# A Minibinder Against a DUF4276 Family Protein

The surface this binder covers is largely helical, with aromatic and aliphatic side chains bordered by charged ones. It belongs to a DUF4276 family protein from Gammaproteobacteria, and the minibinder lays three helices against it. All structures and binding outcomes here are computational estimates, and none has been measured.

Target sequence: MYEFEALLFSDNEKMAAGLGTYKDWIDAVLSEFDDIETINNSKETAPSRRIKKHVPQYGKVQHAPLILKQIGLTKIKSKCQGFNDWLTQLENLSK

Starting binder: QISMSKLGKLLIASAAMYFGGSKKVSKKQNKKVMKVLKKHIPKMSREEIFDAAVEAAVQFESMTEDEFIEVLEELE

Modelled complex:
């Protein structure tokens, strides 16, 4: 996964609401990718570049953690296998 | 400048196994990190683990390669 912001695409409605943007461009991105963790790994097409293009005021430190919390751990784990694997390893340390 | 807890630094190192790129940890380093995390994680709820992991991912992505190397050195 190129950027953690790929996780925001786990829930197009909550992503759009949290960013204050329209869902249309988010849906267009989701139509291109079967696995959101593979959303492009170049400077021009990275998740954060796509967000910044449509939401010029976007700040990854300020916005992304809060929106990911709103989407919720269950939804993100269901959409993001690699993230699910990482989180599960951490959670299993409680055993 | 970001003030980072020991837990935050451990999670940043752990995130490197997931995100990859130029900021890497070895399997041996990851095993050490996970062993220390085992002392902290059981005291946390699932939501607290999720929140901390998200914060660590943000910090990992935001830091330079040199800053990441310093985090690893501080954990040794």
């Amino acid at each position: 996964m190129y950027e953690f912001e790929a996780l925001l695409f786990s829930d197009n409605e909550k992503m759009a609401a949290g960013l204050g943007t329209y869902k249309d461009w988010i849906d267009a991105v989701l139509s291109e990718f079967d696995d959101i963790e593979t959303i492009n790994n170049s400077k021009e097409t990275a998740p954060s570049r796509r967000i910044k293009k449509h939401v010029p005021q976007y700040g990854k430190v300020q916005h992304a953690p809060l929106i990911l919390k709103q989407i919720g751990l269950t939804k993100i784990k269901s959409k993001c296998q690699g993230f699910n694997d990482w989180l599960t390893q951490l959670e299993n340390l409680s055993k | 400048q970001i003030s980072m807890s020991k837990l935050g630094k451990l999670l940043i190192a752990s995130a490197a196994m997931y995100f990859g790129g130029s900021k890497k940890v070895s399997k041996k380093q990851n095993k050490k990190v996970m062993k220390v995390l085992k002392k902290h994680i059981p005291k946390m709820s699932r939501e607290e683990i999720f929140d901390a992991a998200v914060e660590a991912a943000v910090q990992f992505e935001s830091m330079t390669e040199d800053e990441f190397i310093e985090v690893l050195e501080e954990l040794e």

Each mutant carries swaps in the binder and is compared with the parent, the best design so far. Swaps made together share one outcome, so the reasons offered are inferences.

## S14F and A57Y

Binder Ser14, in helix 1, hydrogen-bonds to target Trp86, while Ala57, in helix 3, rests on target Phe4. The predicted result is a large loss of binding relative to the parent. Phe14 trades the hydrogen bond for packing on target Trp86 and Leu90, and Tyr57 adds a hydrogen bond to target Glu5. The lost bond or the added bulk may outweigh these contacts.

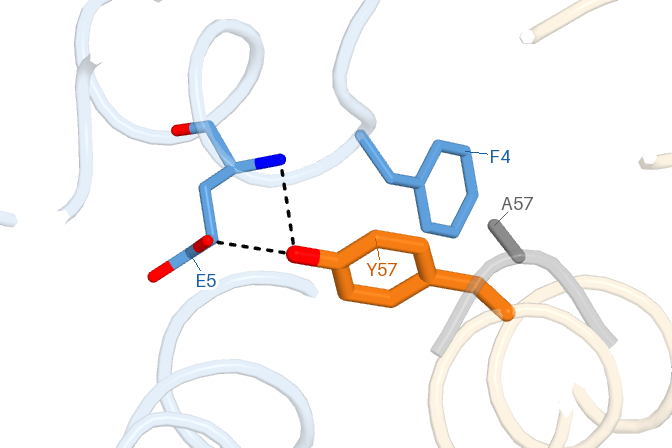
A57Y beside target Phe4 and Glu5, with the old side chain gray, the new one orange and target residues blue. The close-ups each come from a single predicted structure, whose polar contacts are dashed; the text counts only contacts that most of the models share.

## S14D, Y18H and M34Q

Alongside Ser14, binder Tyr18 packs on target Gly82 and Trp86, and Met34, in helix 2, on target Gln89 and Leu93. The mutant is predicted to engage the target more tightly than the parent does. Asp14 hydrogen-bonds to target Trp86 and Gln89, Gln34 also bonds to that glutamine, and His18 stays on the tryptophan. Polar partners plausibly suit this edge of the site. This mutant becomes the parent.

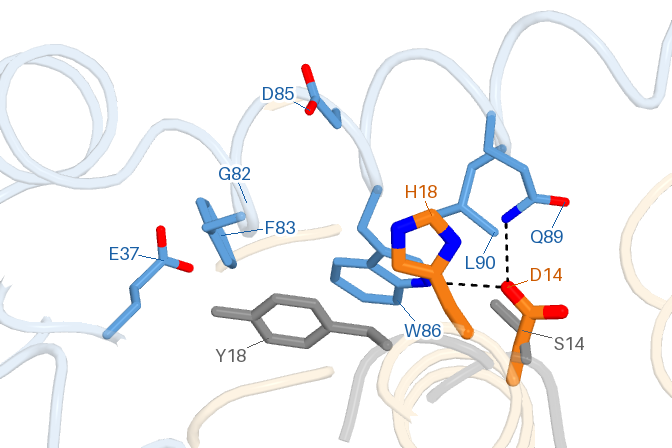
Y18H and S14D near target Gly82, Trp86 and Gln89.

## L11P, R46E and E47R

Binder Leu11 packs on target Trp86 and Leu90. In helix 3, Arg46 forms a salt bridge with target Glu91, and Glu47 grazes target Leu73. Introducing these swaps is expected to lower binding sharply. No reliable bound arrangement emerges, so the new contacts are unknown. Proline may disrupt helix 1, and Glu46 could repel its former partner.

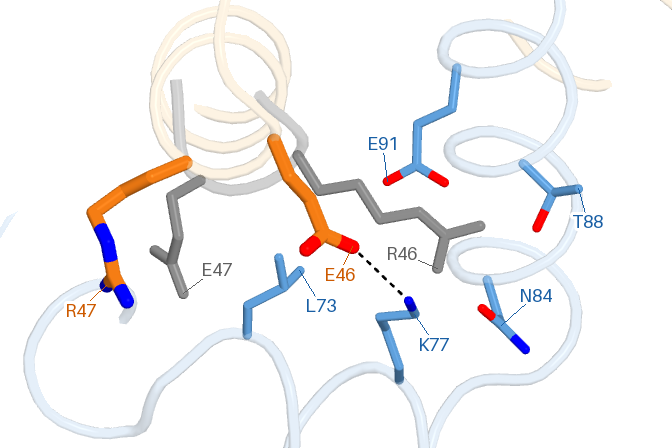
R46E and E47R with target Leu73, Lys77 and Glu91.

## V54I, E55Q and E61D

In helix 3, binder Val54 packs on target Pro65, Leu68 and Lys69, while Glu55 and Glu61 form salt bridges with target Lys69 and Lys60, respectively. The model estimates that the swaps leave binding about the same. Ile54 also reaches target Phe83, Gln55 gives up its bridge, and Asp61 keeps its own. These conservative changes may be tolerated or may offset one another. The parent stays.

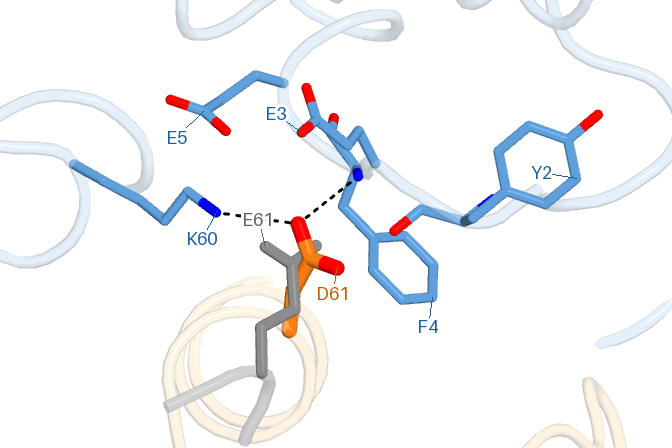
E61D near target Phe4, Glu5 and Lys60, with the old binder laid onto the new pose.

## H18F, A53Y and V54W

Binder His18 and Ala53 both touch target Trp86, and Val54 lies against target Leu68 and its neighbors. Carrying three new aromatics, the binder is greatly impaired in predicted binding. Phe18 and Tyr53 still meet the tryptophan, but Trp54 leaves target Pro65 and Lys69 for Phe4 and Leu7. Such large rings probably crowd a face that smaller side chains already fill.

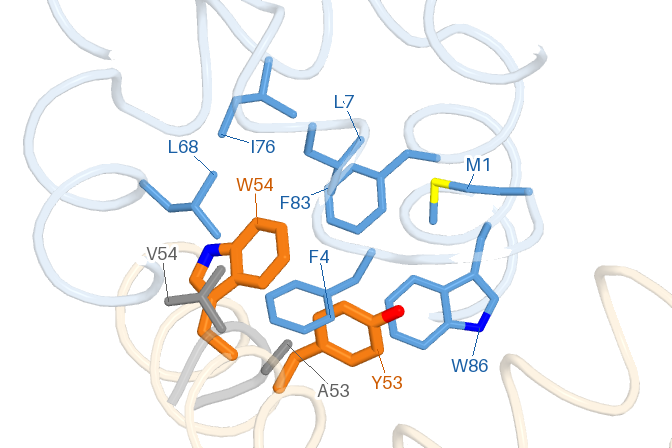
V54W and A53Y among target Phe4, Leu7, Leu68 and Trp86.

## I12V and F19Y

In helix 1, binder Ile12 touches target Phe4, and Phe19 packs on target Tyr2, Gly82 and Trp86. Computed binding shows a loss relative to the parent. Val12 has no lasting contact, while Tyr19 hydrogen-bonds to target Glu37, and binder His18 and Ala53 leave the tryptophan. Accommodating the hydroxyl may disturb the surrounding packing.

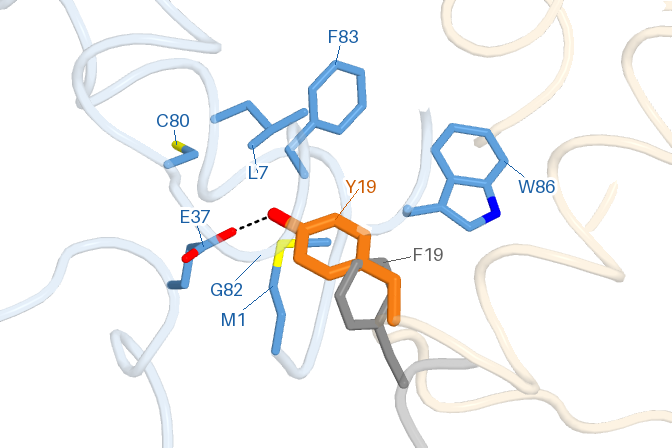
F19Y with target Met1, Glu37, Phe83 and Trp86.

## E55G and E61L

Binder Glu55 and Glu61 pair with target Lys69 and Lys60, although Glu61 also lies near the like charges of target Glu3 and Glu5. The mutant is modelled to bind far less tightly than the parent. Both bridges disappear, and Leu61 packs on target Glu3 and Phe4. Since the bridge at 55 was lost earlier without evident cost, the missing charge at 61 or glycine's weakening of the helix is the likelier cause.

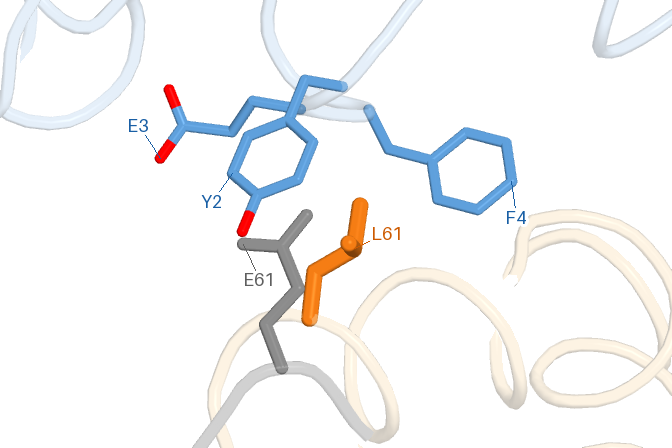
E61L near target Glu3 and Phe4, with the old binder laid onto the new pose.

## L11F, L37Q and V58A

Binder Leu11 sits on target Trp86 and Leu90, Leu37 brushes target Leu90 and Leu93, and Val58 meets target Lys60 and Val61. These swaps are expected to lower binding greatly. The binder shifts on the target, with Phe11 keeping only target Leu90 and Ala58 touching target Phe4, Val61 and Pro65. Reshaping several aliphatic side chains may unseat the helices.

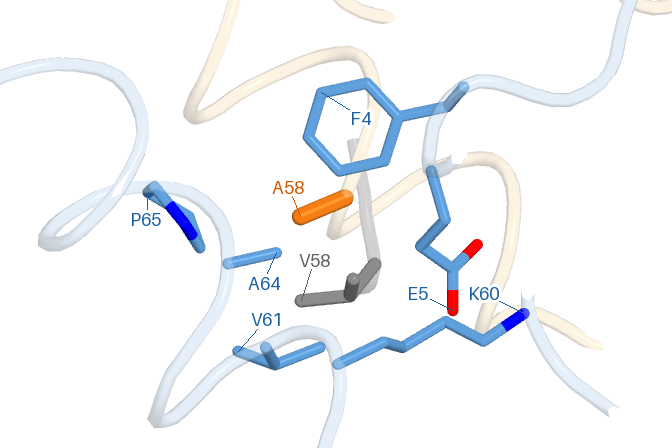
V58A with target Phe4, Lys60, Val61 and Pro65.

## D14L, F19Y and E47L

Binder Asp14 hydrogen-bonds to target Trp86 and Gln89, Phe19 packs beside target Gly82, and Glu47 skims target Leu73. By the model's estimate, the swaps greatly diminish binding. Leu14 packs on target Leu90, Tyr19 bonds to the backbone of target Phe83, and Leu47 finds no regular partner. As with Phe14, nonpolar packing seems a poor substitute for hydrogen bonding, though Tyr19 may share the blame.

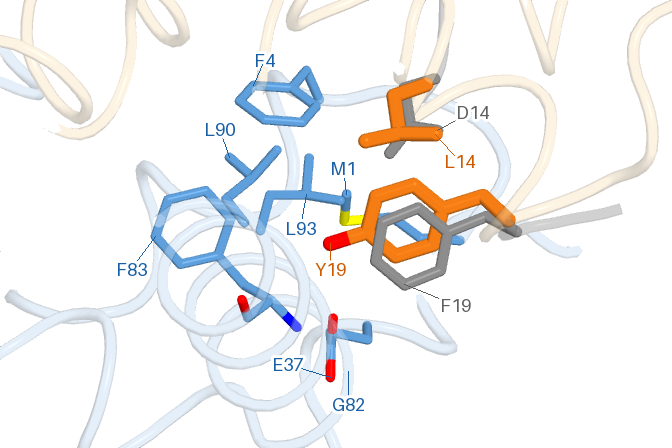
F19Y and D14L with target Met1, Phe83 and Leu90.

## F19W and Q34W

Binder Phe19 lies on target Tyr2, Gly82 and Trp86, while Gln34 bonds to target Gln89 and touches Leu93. With two added tryptophans, the binder is severely impaired in predicted binding. Trp19 leaves target Tyr2 and Trp86 for Met1 and Phe83, and Trp34 loses the hydrogen bond. Either ring may be a poor fit for its site.

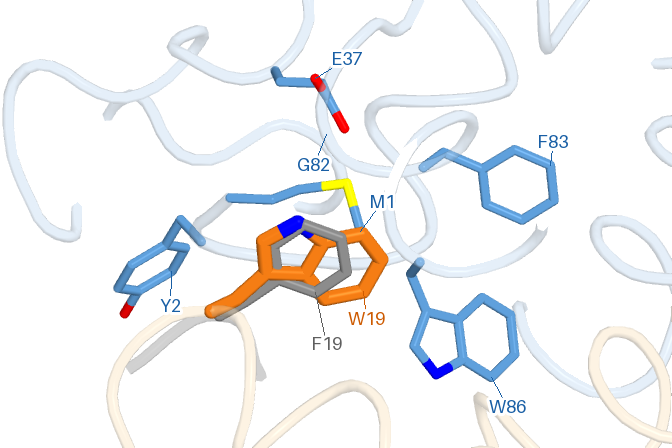
F19W among target Met1, Tyr2, Phe83 and Trp86.

## D14S and H18Y

These swaps restore the starting residues where binder Asp14 bonds to target Trp86 and Gln89 and His18 packs on that tryptophan. The predicted result is a loss of binding. Ser14 bonds only to target Trp86, and Tyr18 packs on target Asp85 and Trp86. Because binder Gln34 remains, the comparison supports Asp14 and His18 as a pair, without separating them.

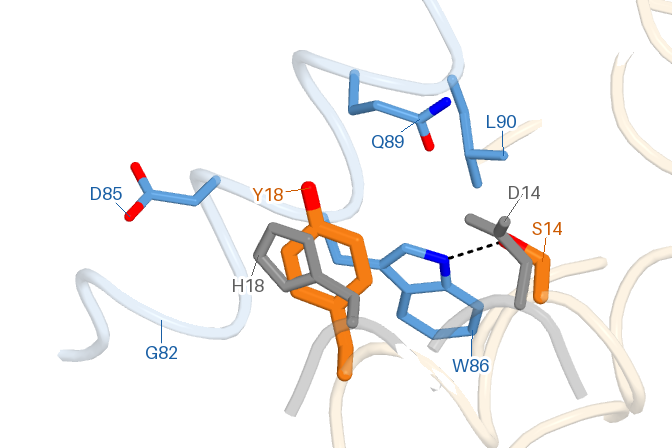
H18Y and D14S near target Asp85, Trp86 and Gln89.

## P42K and A57G

Binder Pro42, in helix 2, touches target Ser94, and Ala57 touches target Phe4. The mutant is computed to bind more tightly than the parent. Lys42 keeps the serine contact, and Gly57 only grazes the target ring, which binder Phe19 now reaches. Removing proline may relax helix 2, or losing a methyl may let helix 3 settle, but the contacts do not decide the matter. This mutant becomes the parent.

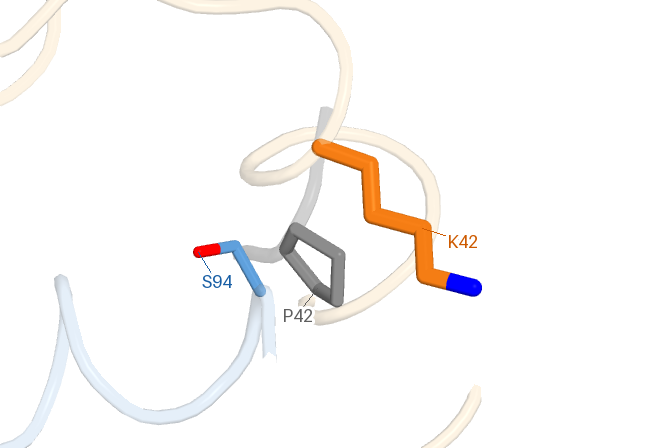
P42K beside target Ser94.

## V58T and Q59K

In the new parent, binder Val58 packs on target Lys60, Ala64 and Pro65, while Gln59 has no consistent partner. Introducing the swaps is predicted to lower binding. Lys59 reaches target Val61, but Thr58 keeps only target Pro65. Threonine resembles valine in shape, so its hydroxyl may be unwelcome on this largely nonpolar patch.

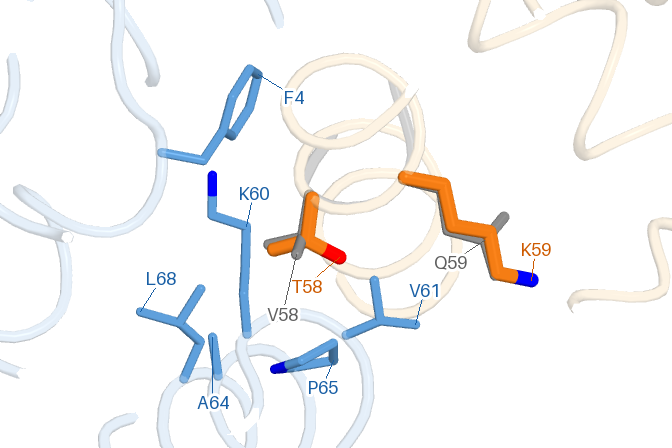
V58T and Q59K with target Lys60, Val61, Ala64 and Pro65.

## R46N and V58Y

Binder Arg46 pairs with target Glu91 despite the like charge of target Lys77 nearby, and Val58 sits by target Ala64 and Pro65. The model estimates a steep drop in binding. Short, neutral Asn46 forms no bridge, and Tyr58 leaves target Pro65 and extends to Glu5. Binder Ala53 and Val54 also lose target Phe83, suggesting that helix 3 sits less snugly.

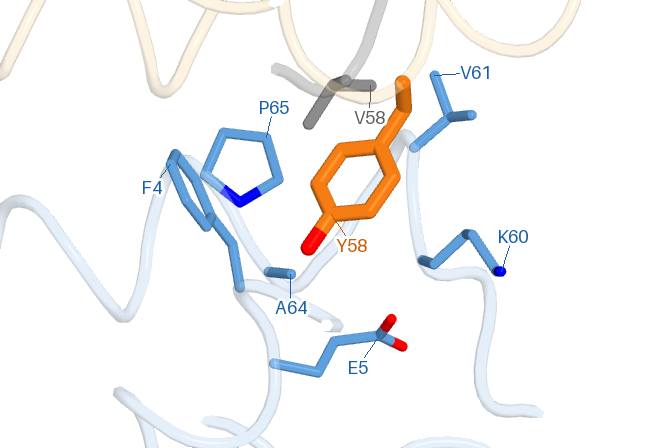
V58Y near target Glu5, Lys60 and Ala64, with the old binder laid onto the new pose.

## H18Y and F19I

Binder His18 now packs on target Asp85 and Trp86 and hydrogen-bonds to Gln89, while Phe19 touches target Tyr2, Phe4 and Trp86. Carrying these swaps, the binder is impaired in predicted binding. Tyr18 keeps the packing without the hydrogen bond, and Ile19 loses the tryptophan. Either the missing bond or the missing aromatic contact could account for this.

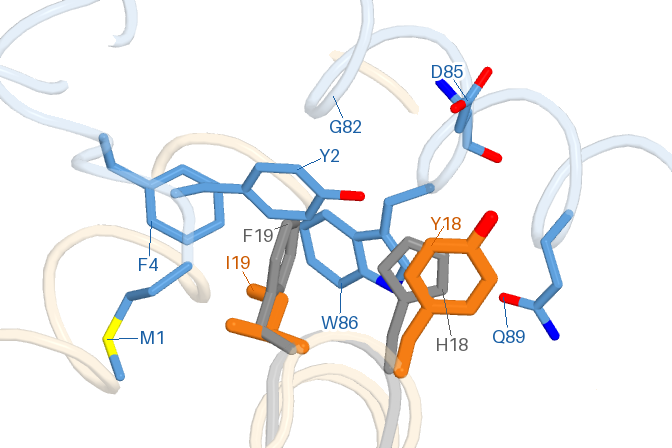
H18Y and F19I with target Tyr2, Phe4, Trp86 and Gln89.

## D14G and H18Y

Binder Asp14 hydrogen-bonds to target Trp86, and His18 to target Gln89. Computed binding shows a large loss relative to the parent. Gly14 scarcely reaches the tryptophan, and Tyr18 again packs without bonding to the glutamine. Both polar links are gone, and glycine may also loosen helix 1.

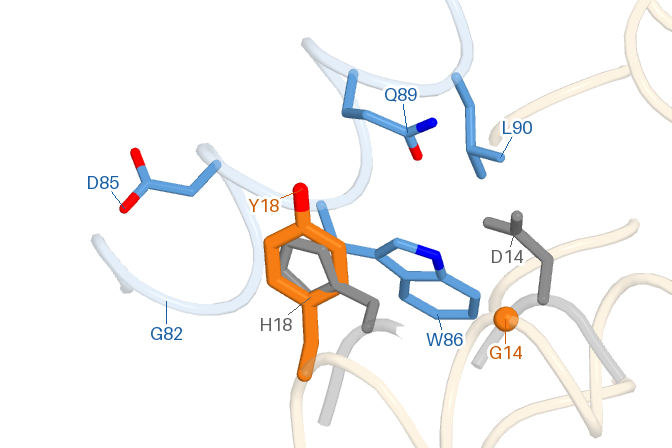
H18Y and D14G near target Asp85, Trp86 and Gln89.

## What the target wants

The best design carries S14D, Y18H, M34Q, P42K and A57G. It is predicted to bind far better than the starting binder, with a confidently modelled interface.

Final binder: QISMSKLGKLLIADAAMHFGGSKKVSKKQNKKVQKVLKKHIKKMSREEIFDAAVEAGVQFESMTEDEFIEVLEELE

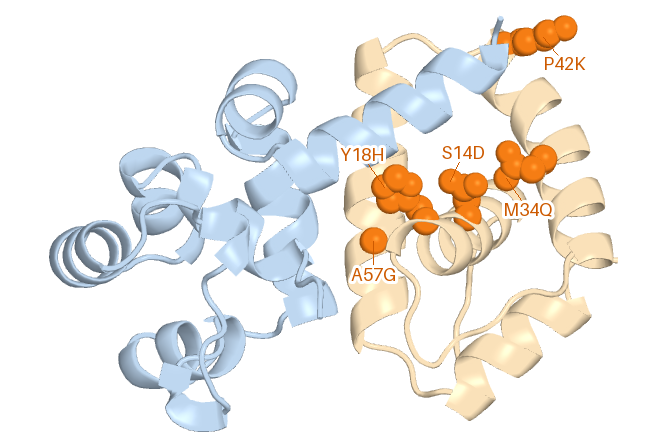
The final complex, with the target pale blue, the binder pale orange and side chains that differ from the start as orange spheres.

The predictions favor compact polar side chains beside target Trp86 and Gln89, with aspartate at binder position 14 and histidine at 18. Binder Leu11, Ala15 and Phe19 supply the neighboring packing, and helix 2 covers target Leu93 and Ser94. Gln34 makes no steady contact in the final model, so its value is uncertain.

In helix 3, binder Phe50, never varied, covers the hydrophobic patch around target Leu68, Ile76 and Phe83. Near it, the predictions favor small residues at binder positions 53 and 57, valine or isoleucine at 54, and valine at 58. At the ends, they favor binder Arg46 against target Glu91 and an acidic residue at 61 against target Lys60.

Although no swap is tested alone, the predictions argue against adding bulky aromatics, replacing binder Phe19, putting proline in helix 1, or giving up the hydrogen bond at 14 or the salt bridges at 46 and 61.